Designing a minibinder against acyl carrier protein AcpXL

Target sequence, AcpXL: MNESVERQLYEIIAKQSGVDASAITPQSTLKDLGVDSLTAIETIFEIEEHFGVTLPDRDPNFDTDSVQGLATALQQALDGAAAAPGAA

Starting binder sequence: QSEREEIVDALREIKELMRPLPKEVLVQVRDKLLSKSPDEQVEELRKFIEGVARESPDRDRYISIVEKYEIKFVNKFLIVAEDLIEQMN

The predicted pose of the binder on its target:
């Protein structure tokens, strides 16, 4: 993952959780950062809006408990956007 | 963005409508949804919301949100429902 993308992701999580970005690690979970389900959903919307992607939500087991899980989902979405022919 | 506001506001309100329900009802709804195809999930959630919100002045708004956002709303509903089930230990 691009380091700038990763830094921006951490800043969004910090904003939504109220935890300083420097205290967030890939092993951090939104739950441990004090984020409830509704705030987790708002965090996902913020990520989508910021990066201009749609995160995959066809999988009800799309579990972003961890920052690394969110990073993986974001990277998949960014890769999908780059691979989509005729995007307009 | 109205999508964020529409979805989050509806989920917050529906969560409060679900809170007094027995845990087993929420578990059954979750399991039923997970066993179905995406199109069937949308219809199943619509039926559930019609029931749980039947006395709510916002029932029609919730239904329109389900119809508008379809599987995107179902997936977010499942996140909220699972969290609520976990809290009901």
């Amino acid at each position: 993952m691009n380091e700038s993308v990763e830094r921006q992701l951490y800043e969004i999580i910090a904003k939504q959780s109220g935890v300083d970005a420097s205290a967030i690690t890939p092993q951090s979970t939104l739950k441990d950062l004090g984020v409830d389900s509704l705030t987790a959903i708002e965090t996902i919307f913020e990520i989508e809006e910021h990066f201009g992607v749609t995160l995959p939500d066809r999988d009800p087991n799309f579990d972003t408990d961890s920052v690394q899980g969110l990073a993986t989902a974001l990277q998949q979405a960014l890769d999908g956007a780059a691979a989509a022919p005729g995007a307009a | 963005q109205s999508e964020r506001e529409e979805i989050v506001d509806a989920l917050r309100e529906i969560k409060e409508l679900m809170r007094p329900l027995p845990k087993e009802v929420l578990v059954q709804v979750r399991d039923k949804l997970l066993s179905k195809s995406p199109d069937e999930q949308v219809e199943e959630l619509r039926k559930f919301i019609e029931g749980v919100a039947r006395e709510s002045p916002d029932r029609d708004r919730y239904i329109s949100i389900v119809e508008k956002y379809e599987i995107k709303f179902v997936n977010k509903f499942l996140i909220v429902a699972e969290d609520l089930i976990e809290q009901m230990n």

All structures and binding outcomes here are computed, not measured.

1. What is the predicted binding consequence of R4S/R12P? Result: Decline, and a large one. In the starting binder, the first incumbent, both positions lie in helix 1: Arg4 rests on target Phe45 and forms a salt bridge with target Glu49, while Arg12 meets target Leu38. The mutant cannot be placed reliably on the target. Losing the charge pair and putting proline in a helix are both plausible causes.

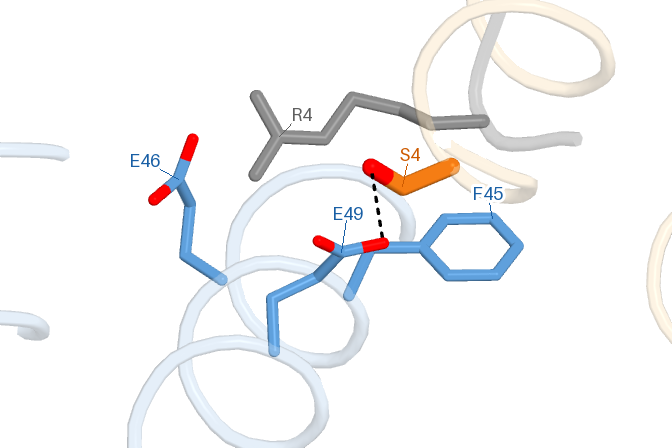
R4S is shown near target Phe45, Glu46 and Glu49, with the old side chain gray, the new one orange and target residues blue. In every panel, a dashed line is a polar contact in that particular model; the description keeps to bonds found in a majority of the models.

2. Would E3I/R4L be a predicted step backward? Result: Yes, modelled binding worsens greatly. Binder Glu3 and Arg4 both lie against target Phe45 in the incumbent, but the hydrophobic replacements yield no dependable complex. Leucine cannot pair with target Glu49, which may contribute.

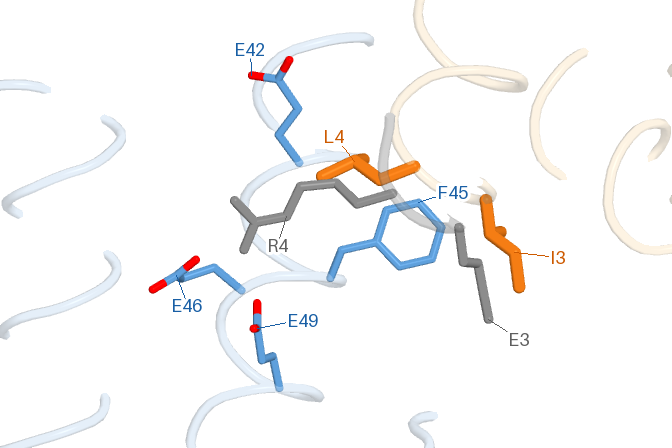
E3I/R4L is shown with target Glu42, Phe45, Glu46 and Glu49.

3. If the binder carried I71S/E82F, would its predicted binding get stronger? Result: Yes, much stronger, and this mutant becomes the incumbent. Neither original residue, both in helix 5, contacts the target steadily. Now Phe82 lies against target Pro60 and Asn61, plausibly because aromatic rings stack well on proline, while Ser71 grazes target Asp57. Binder Ile79 also gains target Pro60 and Phe62, and binder Asn75 hydrogen-bonds to the backbone of target Arg58, although binder Lys76 loses its salt bridge to Asp57.

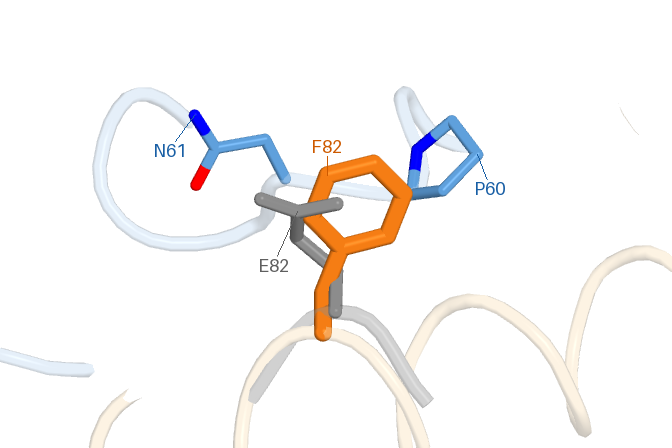
E82F is shown with target Pro60 and Asn61.

4. True or false: K15R/K76I would cost the binder some predicted binding. Result: True, a great deal is lost. Lys15 in the incumbent's helix 1 skims target Asp36 and Leu38, and Lys76 in helix 5 lies across target Ile41 and Phe45. The mutant has no trustworthy bound arrangement, so contacts cannot show which change is responsible.

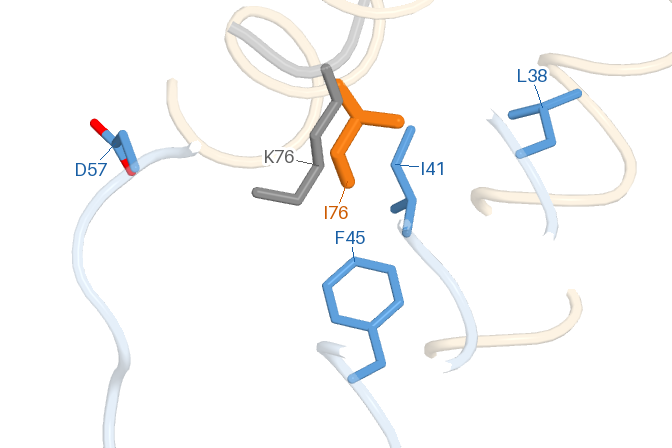
K76I is shown with target Leu38, Ile41, Phe45 and Asp57.

5. Is the I7V/V80M mutant predicted to bind more strongly? Result: No, it appears comparable, and the incumbent stays. In binder helix 1, the smaller Val7 keeps isoleucine's contact with target Phe45. In helix 5, Met80 brushes target Ser37 and Leu38 as valine does, losing only a faint contact with Ile41.

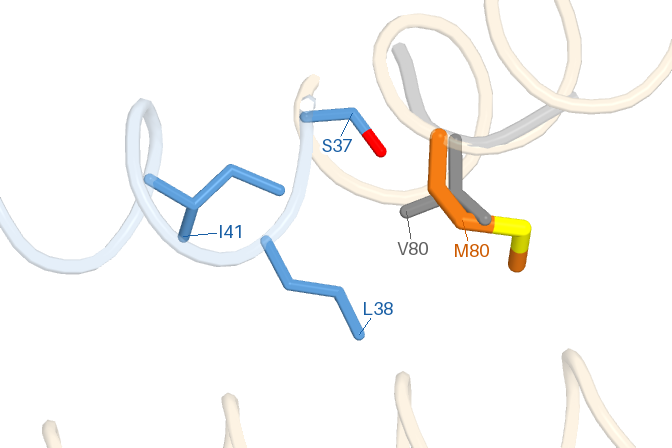
V80M is shown with target Ser37, Leu38 and Ile41.

6. What does Q1S/K76F do to predicted binding? Result: Improvement, and both changes carry forward. Binder Phe76 keeps lysine's contacts with target Ile41 and Phe45 and adds Ile44, a hydrophobic patch that should suit a phenyl ring. At the binder's tip, Ser1 hydrogen-bonds to target Glu49, whereas glutamine has no lasting partner. Binder Lys72 also gains contact with target Phe45 and a salt bridge to Glu48. Either change could contribute.

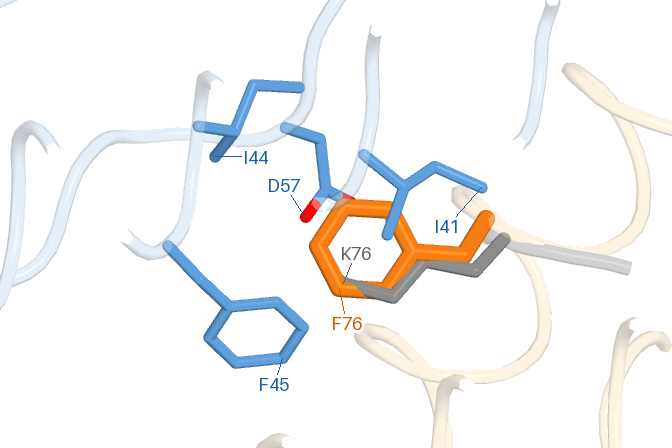
K76F is shown with target Ile41, Ile44, Phe45 and Asp57.

7. Would I79Y/E86S set predicted binding back? Result: No, it is a step forward and becomes the incumbent. In binder helix 5, Ile79 contacts target Ser37, Ile41, Pro60 and Phe62. Tyrosine gives up Ser37, adds target Ala40 and Ile44, and hydrogen-bonds to target Arg58 and Asp65, apparently suiting a hydrophobic site with polar edges. Ser86 trades glutamate's salt bridge with target Lys31 for a hydrogen bond and removes a negative charge near target Asp63. The gain comes despite lost hydrogen bonds from binder Ser1 and Asn75.

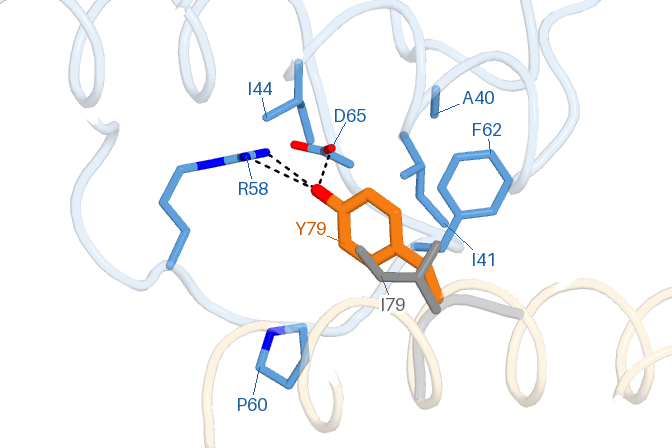
I79Y is shown with target Ala40, Ile41, Ile44, Arg58, Pro60, Phe62 and Asp65.

8. True or false: Y79V/F82Y is expected to cost some binding. Result: True, predicted binding is lost. Binder Val79 contacts the same residues as the earlier isoleucine, without tyrosine's reach or hydrogen bonds. Tyr82 keeps target Pro60 and Asn61 but loses phenylalanine's contact with Asp63. Restored hydrogen bonds from binder Ser1 and Asn75 do not compensate.

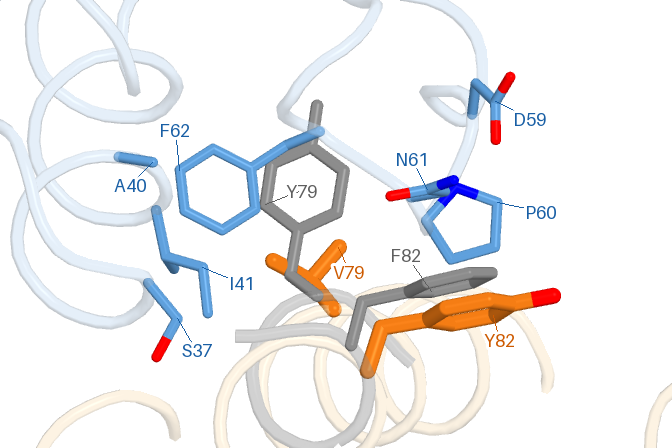
Y79V/F82Y is shown with target Ser37, Ile41, Pro60, Asn61 and Phe62.

9. Is L11F/Y79V predicted to strengthen binding? Result: No, the mutant appears to bind more weakly. In binder helix 1, Phe11 settles against target Ile41, which leucine only grazes. Val79, however, loses tyrosine's hydrogen bonds and its contacts with target Ala40, Ile41 and Ile44. This second decline with Y79V suggests that the tyrosine matters, though neither mutant isolates it.

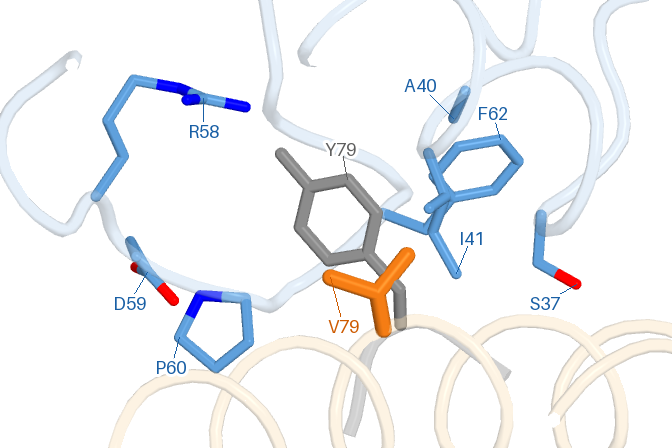
Y79V is shown with target Ser37, Ala40, Ile41, Pro60 and Phe62.

10. What verdict describes the predicted effect of R4W/N75R on binding? Result: Decline. The incumbent's Arg4 forms salt bridges with target Glu42, Glu46 and Glu49; tryptophan touches target Glu42 and Phe45 but offers no charge. In binder helix 5, Arg75 turns a glancing contact with target Asp57 into a salt bridge, seemingly too little to make up the loss.

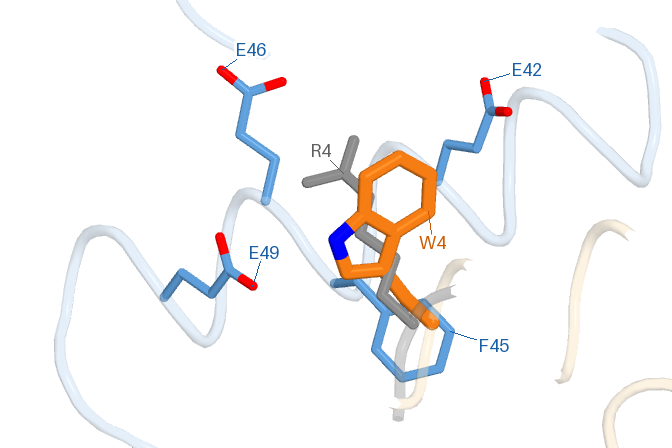
R4W is shown with target Glu42, Phe45, Glu46 and Glu49.

11. Would R4L/F76N be a step backward for this binder? Result: Yes, predicted binding worsens. Binder Leu4 touches target Glu42 and Phe45 without arginine's salt bridges. The small, polar Asn76 keeps target Ile41 but loses Ile44 and Phe45. Both charge pairing and hydrophobic cover shrink, and either may explain the decline.

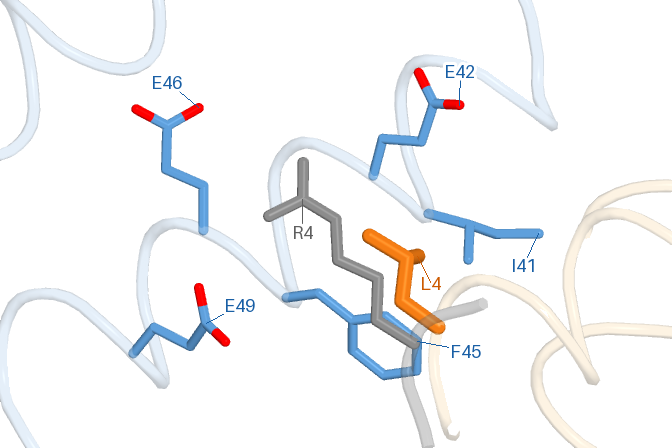
R4L is shown with target Glu42, Phe45, Glu46 and Glu49.

12. If the binder carried R12V/F76I, would its modelled binding strengthen? Result: No, it would weaken sharply. Binder Val12 still meets target Leu38, as arginine does, but Ile76 holds only target Ile41, giving up Ile44 and Phe45. This suggests that position 76 needs the ring's shape and reach as well as hydrophobicity, although R12V may contribute.

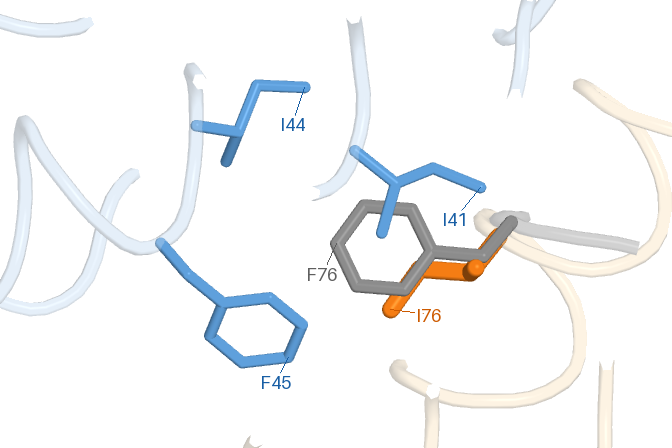
F76I is shown with target Ile41, Ile44 and Phe45.

13. True or false: R12W/V80I would sacrifice some predicted binding. Result: False; it is retained at about the same level, and the incumbent stays. Binder Trp12 takes over arginine's contact with target Leu38. Ile80 sits more closely than valine against target Ser37, Leu38 and Ile41, yet the added contact brings no clear benefit.

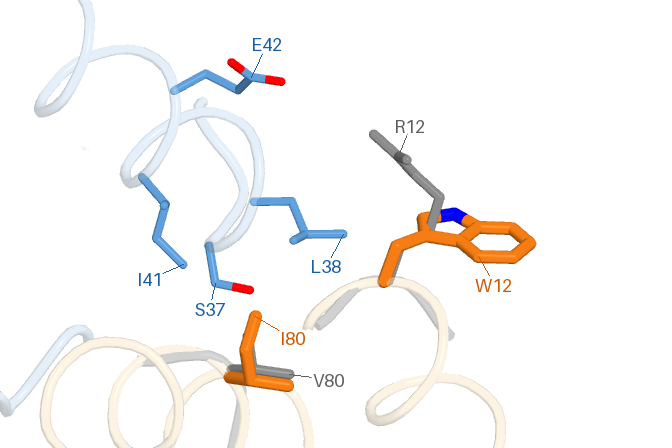
R12W/V80I is shown with target Ser37, Leu38, Ile41 and Glu42.

14. Is the E3D/V80L mutant predicted to bind more tightly? Result: No, it appears comparable and is not kept. The binder's shorter Asp3 loses glutamate's contact with target Phe45, while Leu80 exchanges valine's light touches for firmer contact with target Leu38. Both positions seem tolerant, unless the effects cancel.

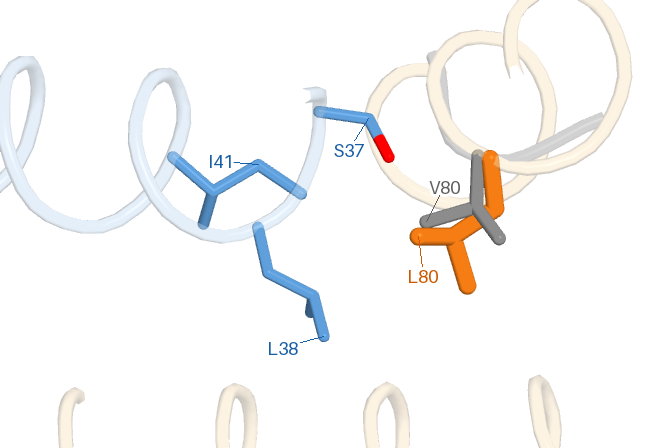
V80L is shown with target Ser37, Leu38 and Ile41.

15. What is the computed binding consequence of V8Y/L78R? Result: Decline, a steep one. In binder helix 1, Val8 contacts target Glu42 and Phe45, whereas tyrosine contacts Leu38 and Glu42. In helix 5, Arg78 abandons leucine's contact with target Pro60 for a salt bridge to Asp59. Binder Glu3 and Lys72 also lose target Phe45, and binder Tyr79 loses its hydrogen bond to target Arg58, suggesting that the larger side chains disturb the wider fit.

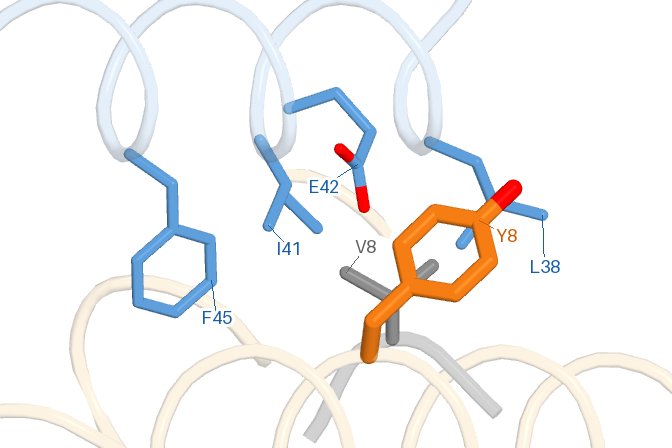
V8Y is shown with target Leu38, Ile41, Glu42 and Phe45.

16. Would N75K/F82H be a predicted step backward? Result: Yes, computed binding worsens greatly. Binder Lys75 leans on target Asp57, which asparagine only skims. His82 hydrogen-bonds to target Asn61 and Asp63 and touches Phe62, but loses phenylalanine's contact with Pro60. Uncovering that proline may matter, though the contacts do not readily explain so large a drop.

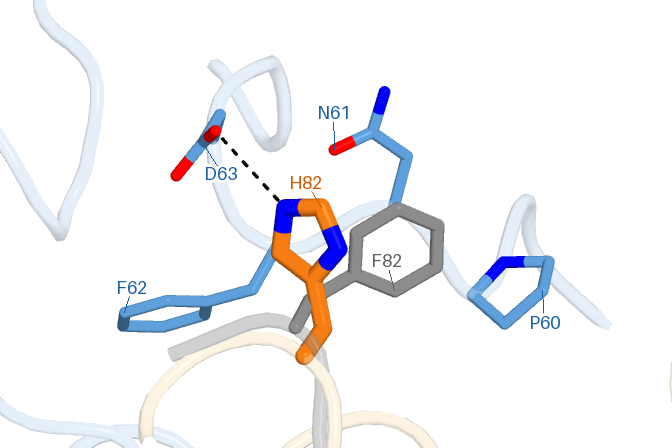
F82H is shown with target Pro60, Asn61, Phe62 and Asp63.

17. If the binder carried E3V/F76W, would its predicted binding get stronger? Result: No, it would weaken instead. Both binder positions lose target Phe45, although Trp76 keeps target Ile41 and Ile44. Binder Lys72 loses target Phe45 and Glu48, and binder Tyr79 loses its hydrogen bond to target Arg58. Tryptophan may be too bulky to sit as phenylalanine does.

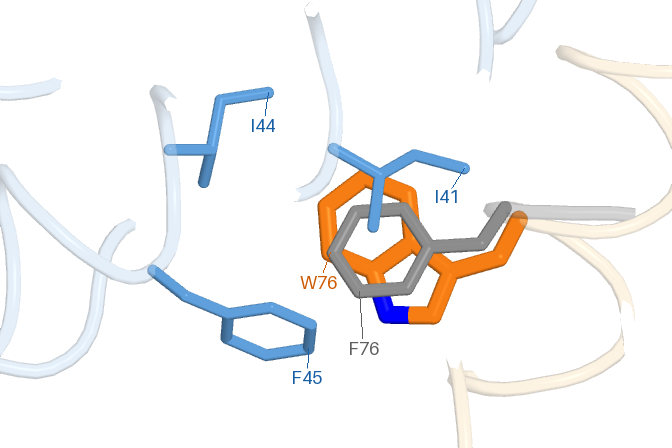
F76W is shown with target Ile41, Ile44 and Phe45.

The best design is mutant 7, which carries Q1S/I71S/K76F/I79Y/E82F/E86S. It is predicted to bind far better than the starting binder, and its interface is modelled with confidence.

Final binder sequence: SSEREEIVDALREIKELMRPLPKEVLVQVRDKLLSKSPDEQVEELRKFIEGVARESPDRDRYISIVEKYESKFVNFFLYVAFDLISQMN

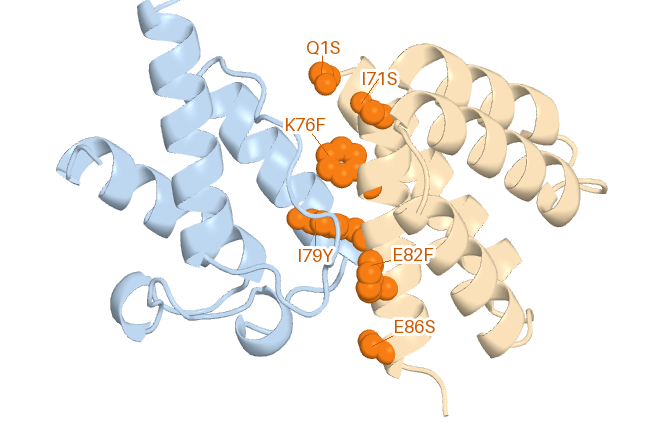
The whole final complex is shown with the target pale blue, the binder pale orange and side chains that differ from the start as orange spheres.

The predictions favor a binder whose helix 5 presents aromatic side chains of well-matched size: Phe76 on target Ile41, Ile44 and Phe45; Tyr79 between the target's helix and loop, hydrogen-bonding to target Arg58 and Asp65; and Phe82, with Leu78, on target Pro60. Polar binder residues flank them, with Lys72 pairing with target Glu48, Asp83 with target Ser37, and Ser86 with target Lys31. On helix 1, the predictions favor a positive Arg4 facing target Glu42, Glu46 and Glu49, and compact hydrophobic residues at positions 7 and 8 against target Phe45.

Because the changes come in pairs, these individual preferences are inferences. Binder position 80 appears to accept several aliphatic side chains. The predictions disfavor mutants that remove the charge at 4, replace Phe76, shrink Tyr79, make position 82 more polar, put proline at 12, or combine bulk at 8 with charge at 78. New salt bridges or hydrogen bonds to the target's loop do not rescue predicted binding in mutants that give up these central contacts.